# Substitutions in a minibinder against a GNAT family acetyltransferase

The starting design was a 79-residue minibinder modelled against a GNAT family acetyltransferase from Prochlorococcus marinus. The target sequence may represent a single domain of that protein.

Target: MALKNSDFYLTLIRKTPENLVGFVRVTSDKGLNANLWDLVAEPGDQQEKYMSIVVFKAIEIIRRELPGCSISVAAPLISLDSLKANGFLFDPNGIKTMGFKL

Starting design: MEFIAAVFFFGDGTVRLYLIQELPDGREREYEVLPMSRRRLARMSPEELFEELRRYPGEGEAREFAAAILEAVAERERQ

Backbone model:
């Protein structure tokens, strides 16, 4: 369901040894907002590298294919350093994210 | 020494493939493979994709790599 409704997703595949080493899914309204979801990278000593590649390539494609969309993410803790390195900021312009408690 | 495929799957059925090579000195080279349709990729054999990948500099043994890319495409089609 979620993959059918996304604008795109990205997989990273390492050649040697072969494995899926990164993933992100992108949704958008195609004009104002693009959102990153489900950021994940292979655990281990290379995780930060793969996370950075995933984020960088996703931003690059969003800027090419969705020029005008702001980019936001609900960030997993393990992705924070990679997101900051790629230019993401906490609470831009004082805007806060809130979750609904059930 | 490390070679990574970045495979983008778009909602309109377009697939974009980038090959990223990490060089020994820490620099990266990136090659954009021509955009392909999801339908074309779903019909390709690993040998056919391997022949396309061999056209890019720095490509080594690519057959298992091509198979992995096609498996990711096939997995997307099942969803």
């Amino acid at each position: 369901m979620a993959l059918k409704n996304s604008d795109f997703y990205l997989t990273l595949i390492r050649k040697t040894p072969e494995n899926l080493v990164g993933f992100v899914r992108v949704t958008s309204d195609k004009g104002l907002n693009a959102n990153l979801w489900d950021l994940v990278a292979e655990p281990g000593d290379q995780q930060e590298k793969y996370m950075s590649i995933v984020v960088f390539k996703a931003i690059e494609i969003i800027r090419r294919e969705l020029p005008g969309c702001s980019i936001s993410v609900a960030a997993p803790l393990i992705s924070l350093d990679s997101l900051k390195a790629n230019g993401f900021l906490f609470d831009p312009n004082g805007i806060k994210t809130m979750g609904f408690k059930l | 020494m490390e070679f990574i495929a970045a495979v983008f799957f778009f909602g309109d059925g377009t697939v974009r493939l980038y090959l990223i090579q990490e060089l020994p000195d820490g620099r990266e080279r990136e090659y954009e493979v021509l955009p392909m349709s999801r339908r074309r990729l779903a019909r390709m054999s690993p040998e056919e994709l391997f022949e396309e990948l061999r056209r890019y500099p720095g490509e080594g043994e690519a057959r298992e790599f091509a198979a992995a890319i096609l498996e990711a495409v096939a997995e997307r089609e099942r969803q």

The binder's first strand paired with a target strand, with backbone hydrogen bonds running from binder F3, A5, V7, F9 and the loop residue G11 to target K15, I13, T11, Y9 and D7, respectively. Binder I4 lay against target L12 and Y50, while binder F8 and F10 both met target F8 and I61. The second and third strands formed salt bridges to helical residues of the target, and the third helix covered target Y9 and I13.

Structures and changes in binding alike were computational predictions, and none was confirmed by measurement. Each variant was made from the best design so far, the incumbent, and compared with it.

## Variant 1: E30->K

E30->K, in the binder's third strand, was predicted to be deleterious. The glutamate had formed a salt bridge with target K57 while lying near target E60. Lysine removed the acid-acid pairing but put a positive charge beside K57, so attraction to K57 probably mattered more than repulsion from E60. The starting design remained the incumbent.

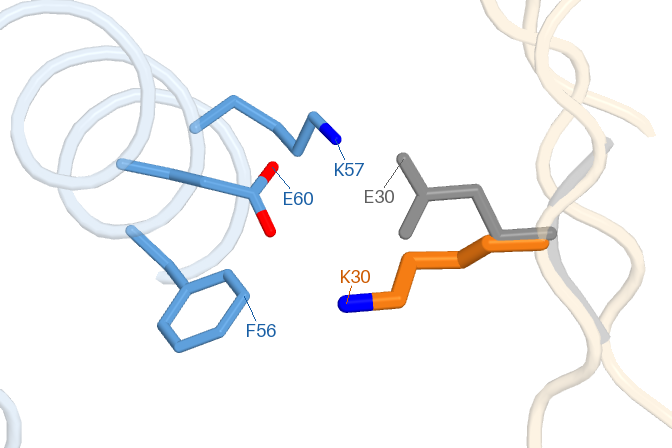
Binder E30->K, with the old side chain in gray, the new one in orange, and target F56, K57 and E60 in blue. In every panel, a dashed line is a polar contact in that particular model; a bond that most other predictions lack is treated as absent in the text.

## Variant 2: E32->Q

E32->Q, further along the same strand, was predicted to be neutral and was not kept. The salt bridge to target R64 disappeared, and glutamine found no lasting partner. That ion pair apparently contributed little, as is common where water competes for the charges.

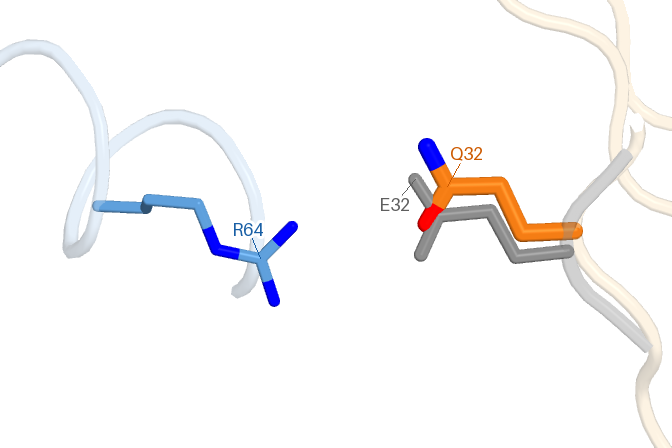
Binder E32->Q beside target R64.

## Variant 3: E28->D

The third-strand substitution E28->D was predicted to be tolerated, without displacing the incumbent. Glutamate had only grazed target I53, and the shorter aspartate made no steady contact, so there seemed to be little to lose.

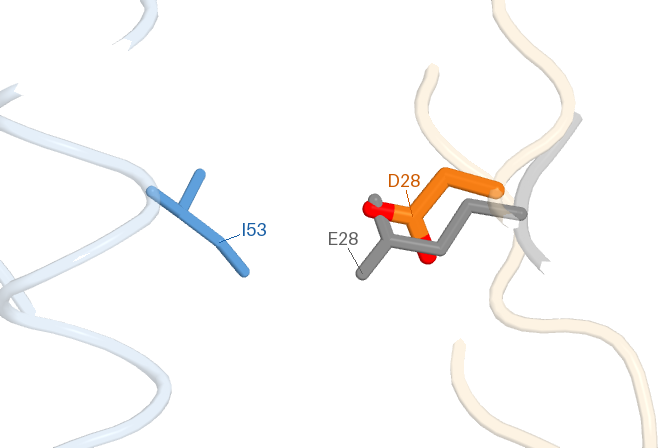
Binder E28->D with target I53.

## Variant 4: E61->D

E61->D, in a binder loop, was computed to be neutral and was set aside. Both acids made only glancing contact with target K15, so the charge and the marginal role of this position were preserved.

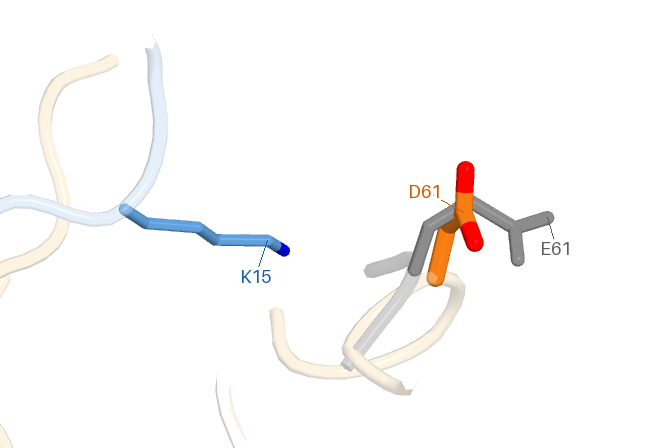
Binder E61->D near target K15.

## Variant 5: A62->G

The calculation neither favored nor disfavored A62->G in the third helix. Alanine and glycine each just brushed target K15. Glycine generally destabilizes helices, but no penalty was evident here, and A62 stayed.

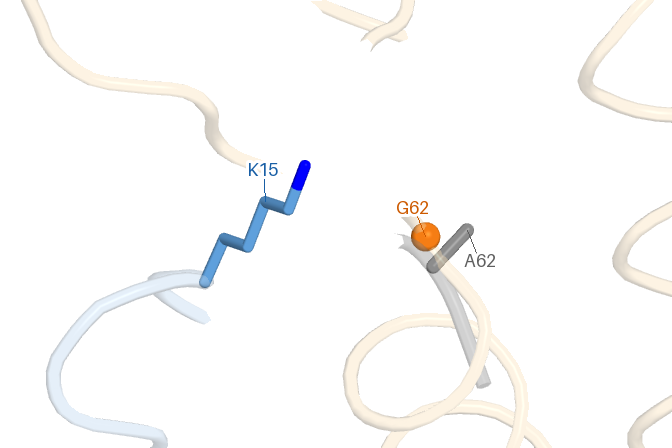
Binder A62->G with target K15.

## Variant 6: F9->Y

F9->Y, in the first strand, was disfavored by the calculation and was dropped. Phenylalanine had rested against target Y9 and shared a backbone hydrogen bond with it. In a shifted pose, tyrosine instead met target F8 and E65, hydrogen bonding to the latter. Binder E2 also gave up target R14, K49 and Y50 for K15. The added hydroxyl may have encouraged an alternative arrangement at the expense of the original strand pairing.

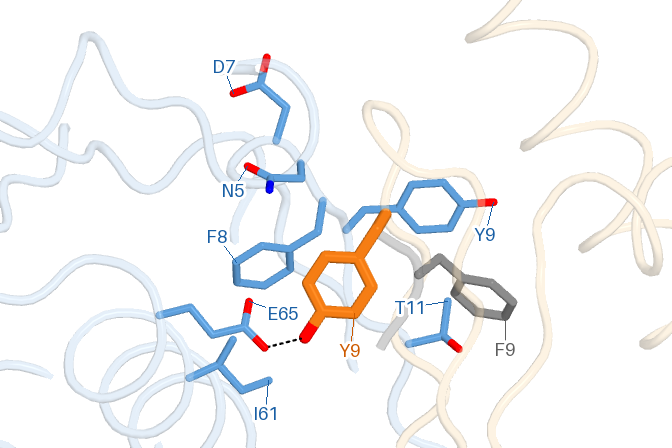
Binder F9->Y among target residues including F8, Y9, T11 and E65.

## Variant 7: F3->W

F3->W, early in the first strand, was predicted to be neutral. Tryptophan retained both the backbone hydrogen bond and the side-chain contact with target K15, and binder E61 also settled against that lysine. The larger ring seemed to offer nothing extra and was not adopted.

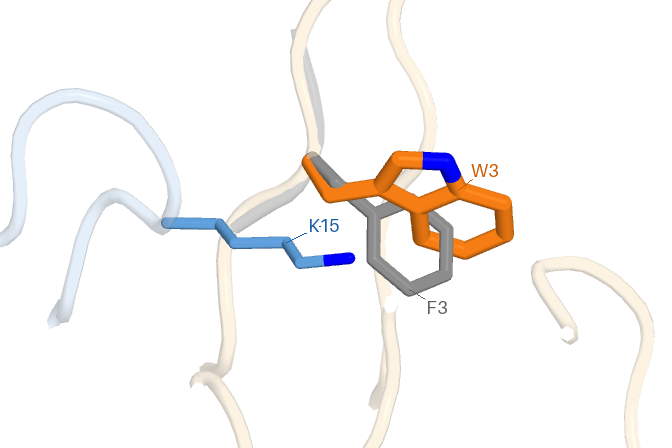
Binder F3->W beside target K15.

## Variant 8: F8->V

F8->V, also in the first strand, was predicted to be tolerated but was not carried forward. Phenylalanine had touched target F8, L10, K57 and I61, and valine kept all but K57. Elsewhere, binder E22 and E28 gained packing against target K49 and I53, while binder F3 lost its packing against target K15. A branched, strand-friendly side chain apparently covered enough of this hydrophobic patch.

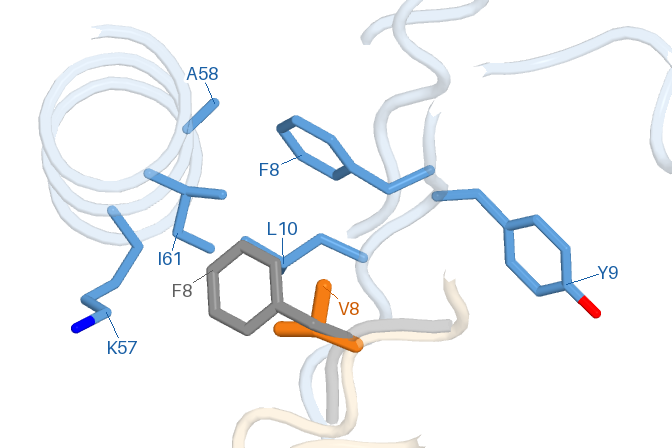
Binder F8->V with target F8, Y9, L10, K57, A58 and I61.

## Variant 9: Q79->H

At the binder's C-terminus, Q79->H was computed to be neutral, and the incumbent stood. Glutamine had leaned on target L3, whereas histidine had no persistent partner. A contact between two chain ends was probably too flexible to contribute much.

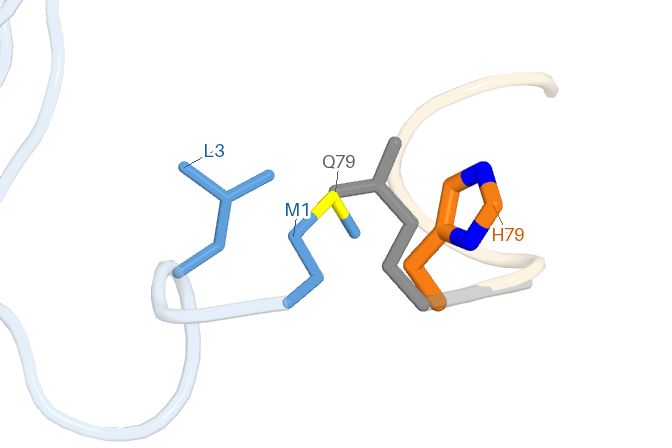
Binder Q79->H with target M1 and L3.

## Variant 10: E2->N

E2->N, at the start of the first strand, was predicted to be neutral. Glutamate had contacted target R14 and Y50, with a hydrogen bond to Y50 and a salt bridge to K49. Asparagine instead lay against target T16 and hydrogen bonded to its backbone. Either the new contacts compensated or the old ones were worth little. E2 was retained.

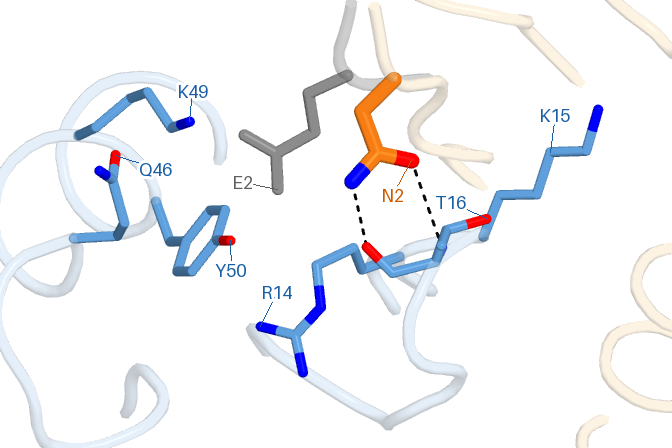
Binder E2->N with target R14, K15, T16, Q46, K49 and Y50.

## Variant 11: F8->Y

F8->Y was predicted to be tolerated, with no advantage over the incumbent, and was not kept. Tyrosine preserved the contacts with target F8, L10, K57 and I61 and added a hydrogen bond to the K57 backbone. Binder Y18 lost its contact with that lysine, which may have offset the gain.

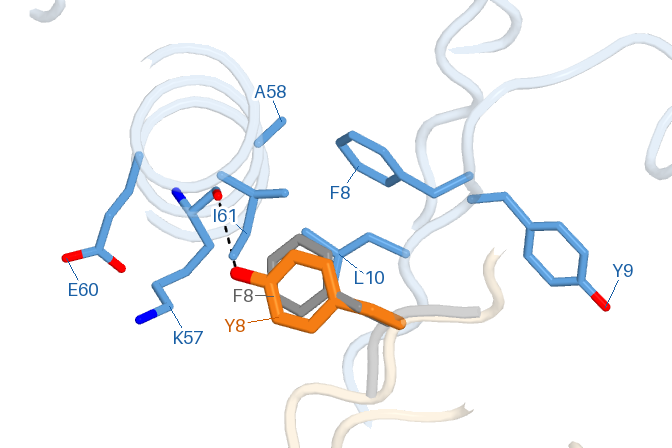
Binder F8->Y among target residues including F8, L10, K57 and I61.

## Variant 12: F9->L

F9->L was predicted to be beneficial, and this variant became the incumbent. Leucine kept the first-strand backbone hydrogen bond to target Y9 but lost the packing that the ring had supplied. The gains lay elsewhere: binder E59 formed a backbone hydrogen bond with target K15, and binder F65 and A68 reached target R14 and I13, respectively. A hydrophobic side chain smaller than phenylalanine or tyrosine may have let the third helix settle closer while preserving the strand pairing.

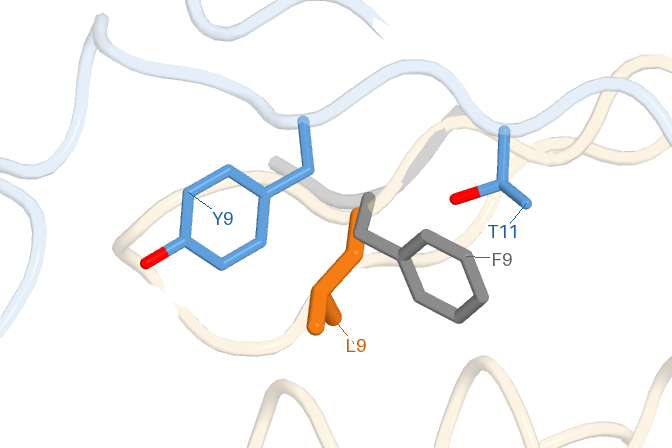
Binder F9->L beside target Y9 and T11.

## Variant 13: P35->R

P35->R, in the third strand, was computed to be favorable and joined F9->L in the incumbent. Neither proline nor arginine made steady contact with the target, and binder Y18 loosened its contact with target I61, so the contacts did not explain the result. Proline lacks a backbone NH and often distorts strands, which made an effect on the binder's own fold one possibility.

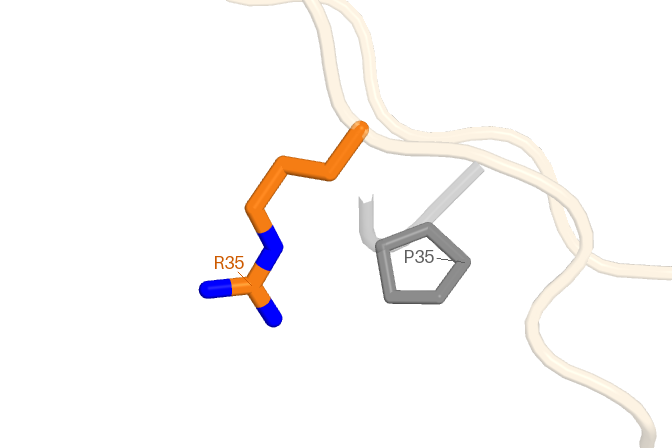
Binder P35->R, with the old binder laid onto the new pose and no target residue close enough to be drawn.

## Variant 14: G11->R

G11->R, in the loop after the first strand, was predicted to be severely damaging and was rejected. Glycine had shared a backbone hydrogen bond with target D7. Arginine instead engaged target E65 through a salt bridge and a hydrogen bond to its backbone. The pose shifted, and binder E2 left target R14, K49 and Y50. The loop may have needed glycine's small size or unusual backbone angles to hold the pairing in place.

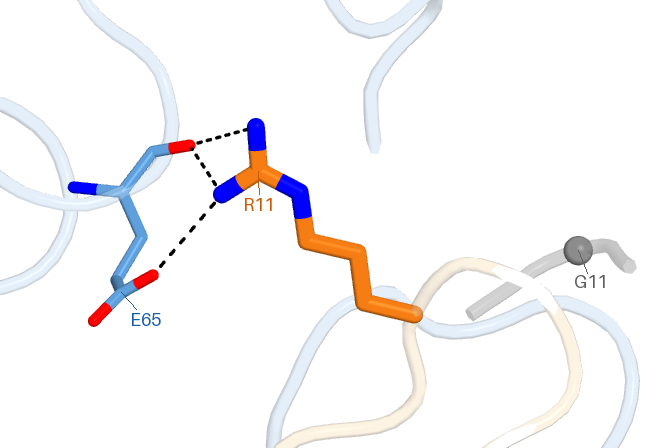
Binder G11->R with target E65, the old binder laid onto the new pose.

## Variant 15: F3->P

F3->P was predicted to be neutral and was not adopted. Proline still rested against target K15 and kept the backbone hydrogen bond, presumably through its carbonyl. Binder E2 exchanged target K49 and Y50 for T16, while binder M1 reached target K49 and I53. This end of the strand appeared able to rearrange at little cost.

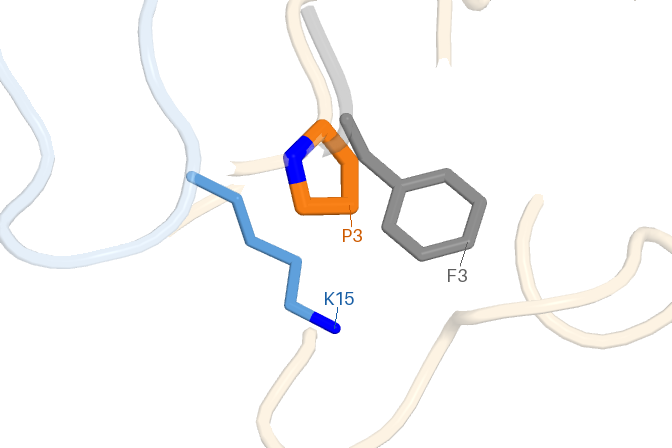
Binder F3->P beside target K15.

## Variant 16: Y18->Q

In the second strand, Y18->Q was computed to be neutral, leaving the incumbent unchanged. Tyrosine had by now only skimmed target I61, whereas glutamine hydrogen bonded to target K57. Binder R16, however, lost its salt bridge to target E65 and came near the like-charged target R64. These changes may have cancelled.

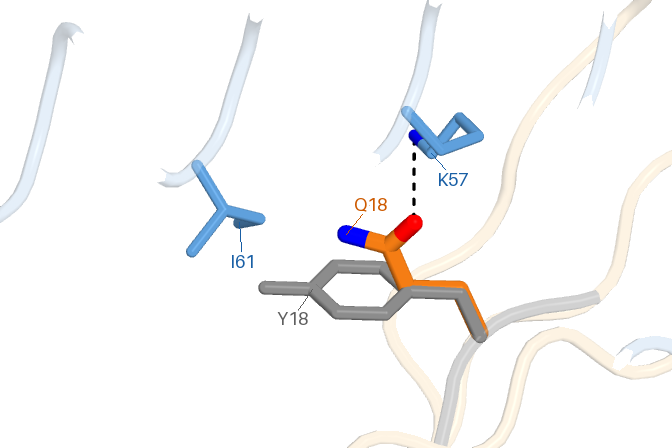
Binder Y18->Q with target K57 and I61.

## Variant 17: R16->Y

R16->Y, also in the second strand, was strongly disfavored by the calculation and was discarded. Arginine had formed a salt bridge with target E65, which tyrosine could not reproduce. The variant could not be placed reliably on the target, so its contacts were unknown. Because Y18->Q had lost the same bridge without penalty, that loss alone seemed an insufficient explanation, and a poor fit of the ring may have contributed.

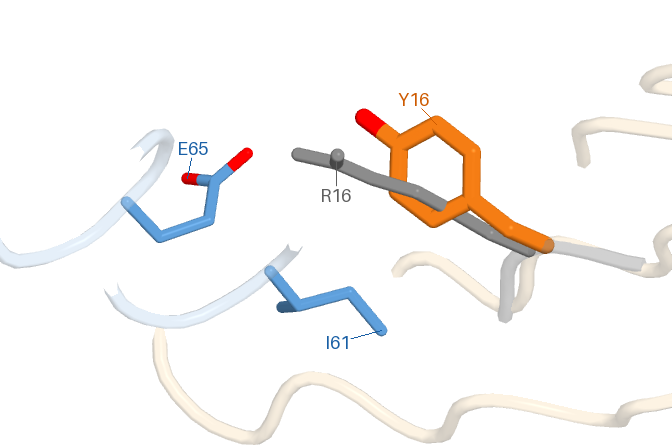
Binder R16->Y with target I61 and E65.

## Variant 18: F8->A

F8->A was predicted to be deleterious, and the incumbent was retained. Where phenylalanine had nestled against target F8, L10, K57 and I61, alanine made only faint contact with target Y9, L10 and I61. Binder D12, I20 and A68 also lost contacts with target N5, K57 and I13, respectively, although binder Y18 regained target K57. Since valine and tyrosine had been tolerated earlier, a methyl group was probably too small for this patch.

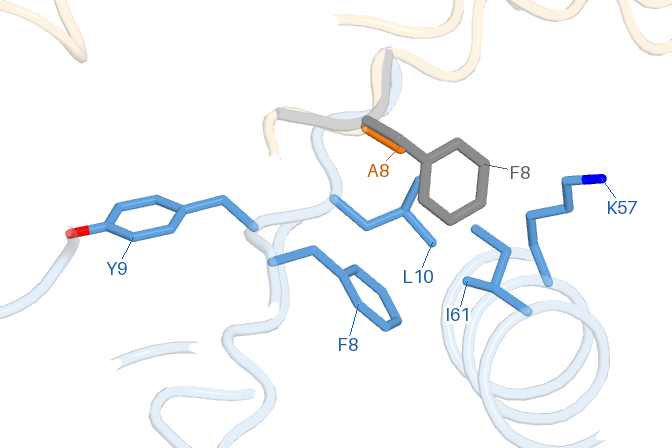
Binder F8->A with target F8, Y9, L10, K57 and I61.

## The final design

The best design was variant 13, which carried F9->L and P35->R and was strongly favored by the calculation over the starting design. Its interface was predicted with confidence.

Final design: MEFIAAVFLFGDGTVRLYLIQELPDGREREYEVLRMSRRRLARMSPEELFEELRRYPGEGEAREFAAAILEAVAERERQ

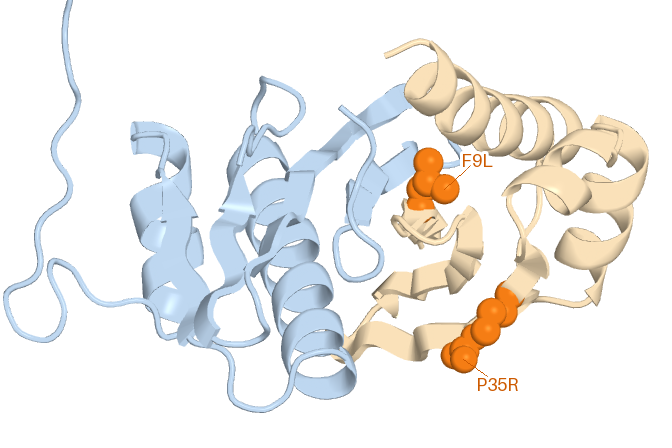
The whole final complex, with the target in pale blue, the binder in pale orange, and the side chains from F9->L and P35->R as orange spheres.

## What the target wants from a binder

The predictions favored a binder whose first strand and following loop paired with the target backbone from D7 to K15. Both substitutions that shifted this pose, F9->Y and G11->R, were unfavorable despite new polar contacts with target E65. Leucine was preferred to either aromatic residue at binder position 9, and glycine to arginine at position 11.

Beside the paired strands, the calculation favored hydrophobic coverage of target F8, L10 and I61. Phenylalanine, tyrosine or valine served at binder position 8, whereas alanine fell short. Binder I4 and F10 added nonpolar contacts, as did binder F65, A68 and I69 around target I13, though none of these was varied.

Among the charged positions, the predictions favored keeping an acid at binder position 30, opposite target K57, and arginine at position 16, near target E65. Lysine at the former and tyrosine at the latter were the choices to avoid. Arginine was also preferred to proline at binder position 35, possibly for reasons internal to the binder. Positions 2, 3, 18, 28, 32, 61, 62 and 79 of the binder accepted the substitutions tried with no clear change in predicted binding, suggesting more freedom there as long as the strand pairing and its hydrophobic cover stayed intact.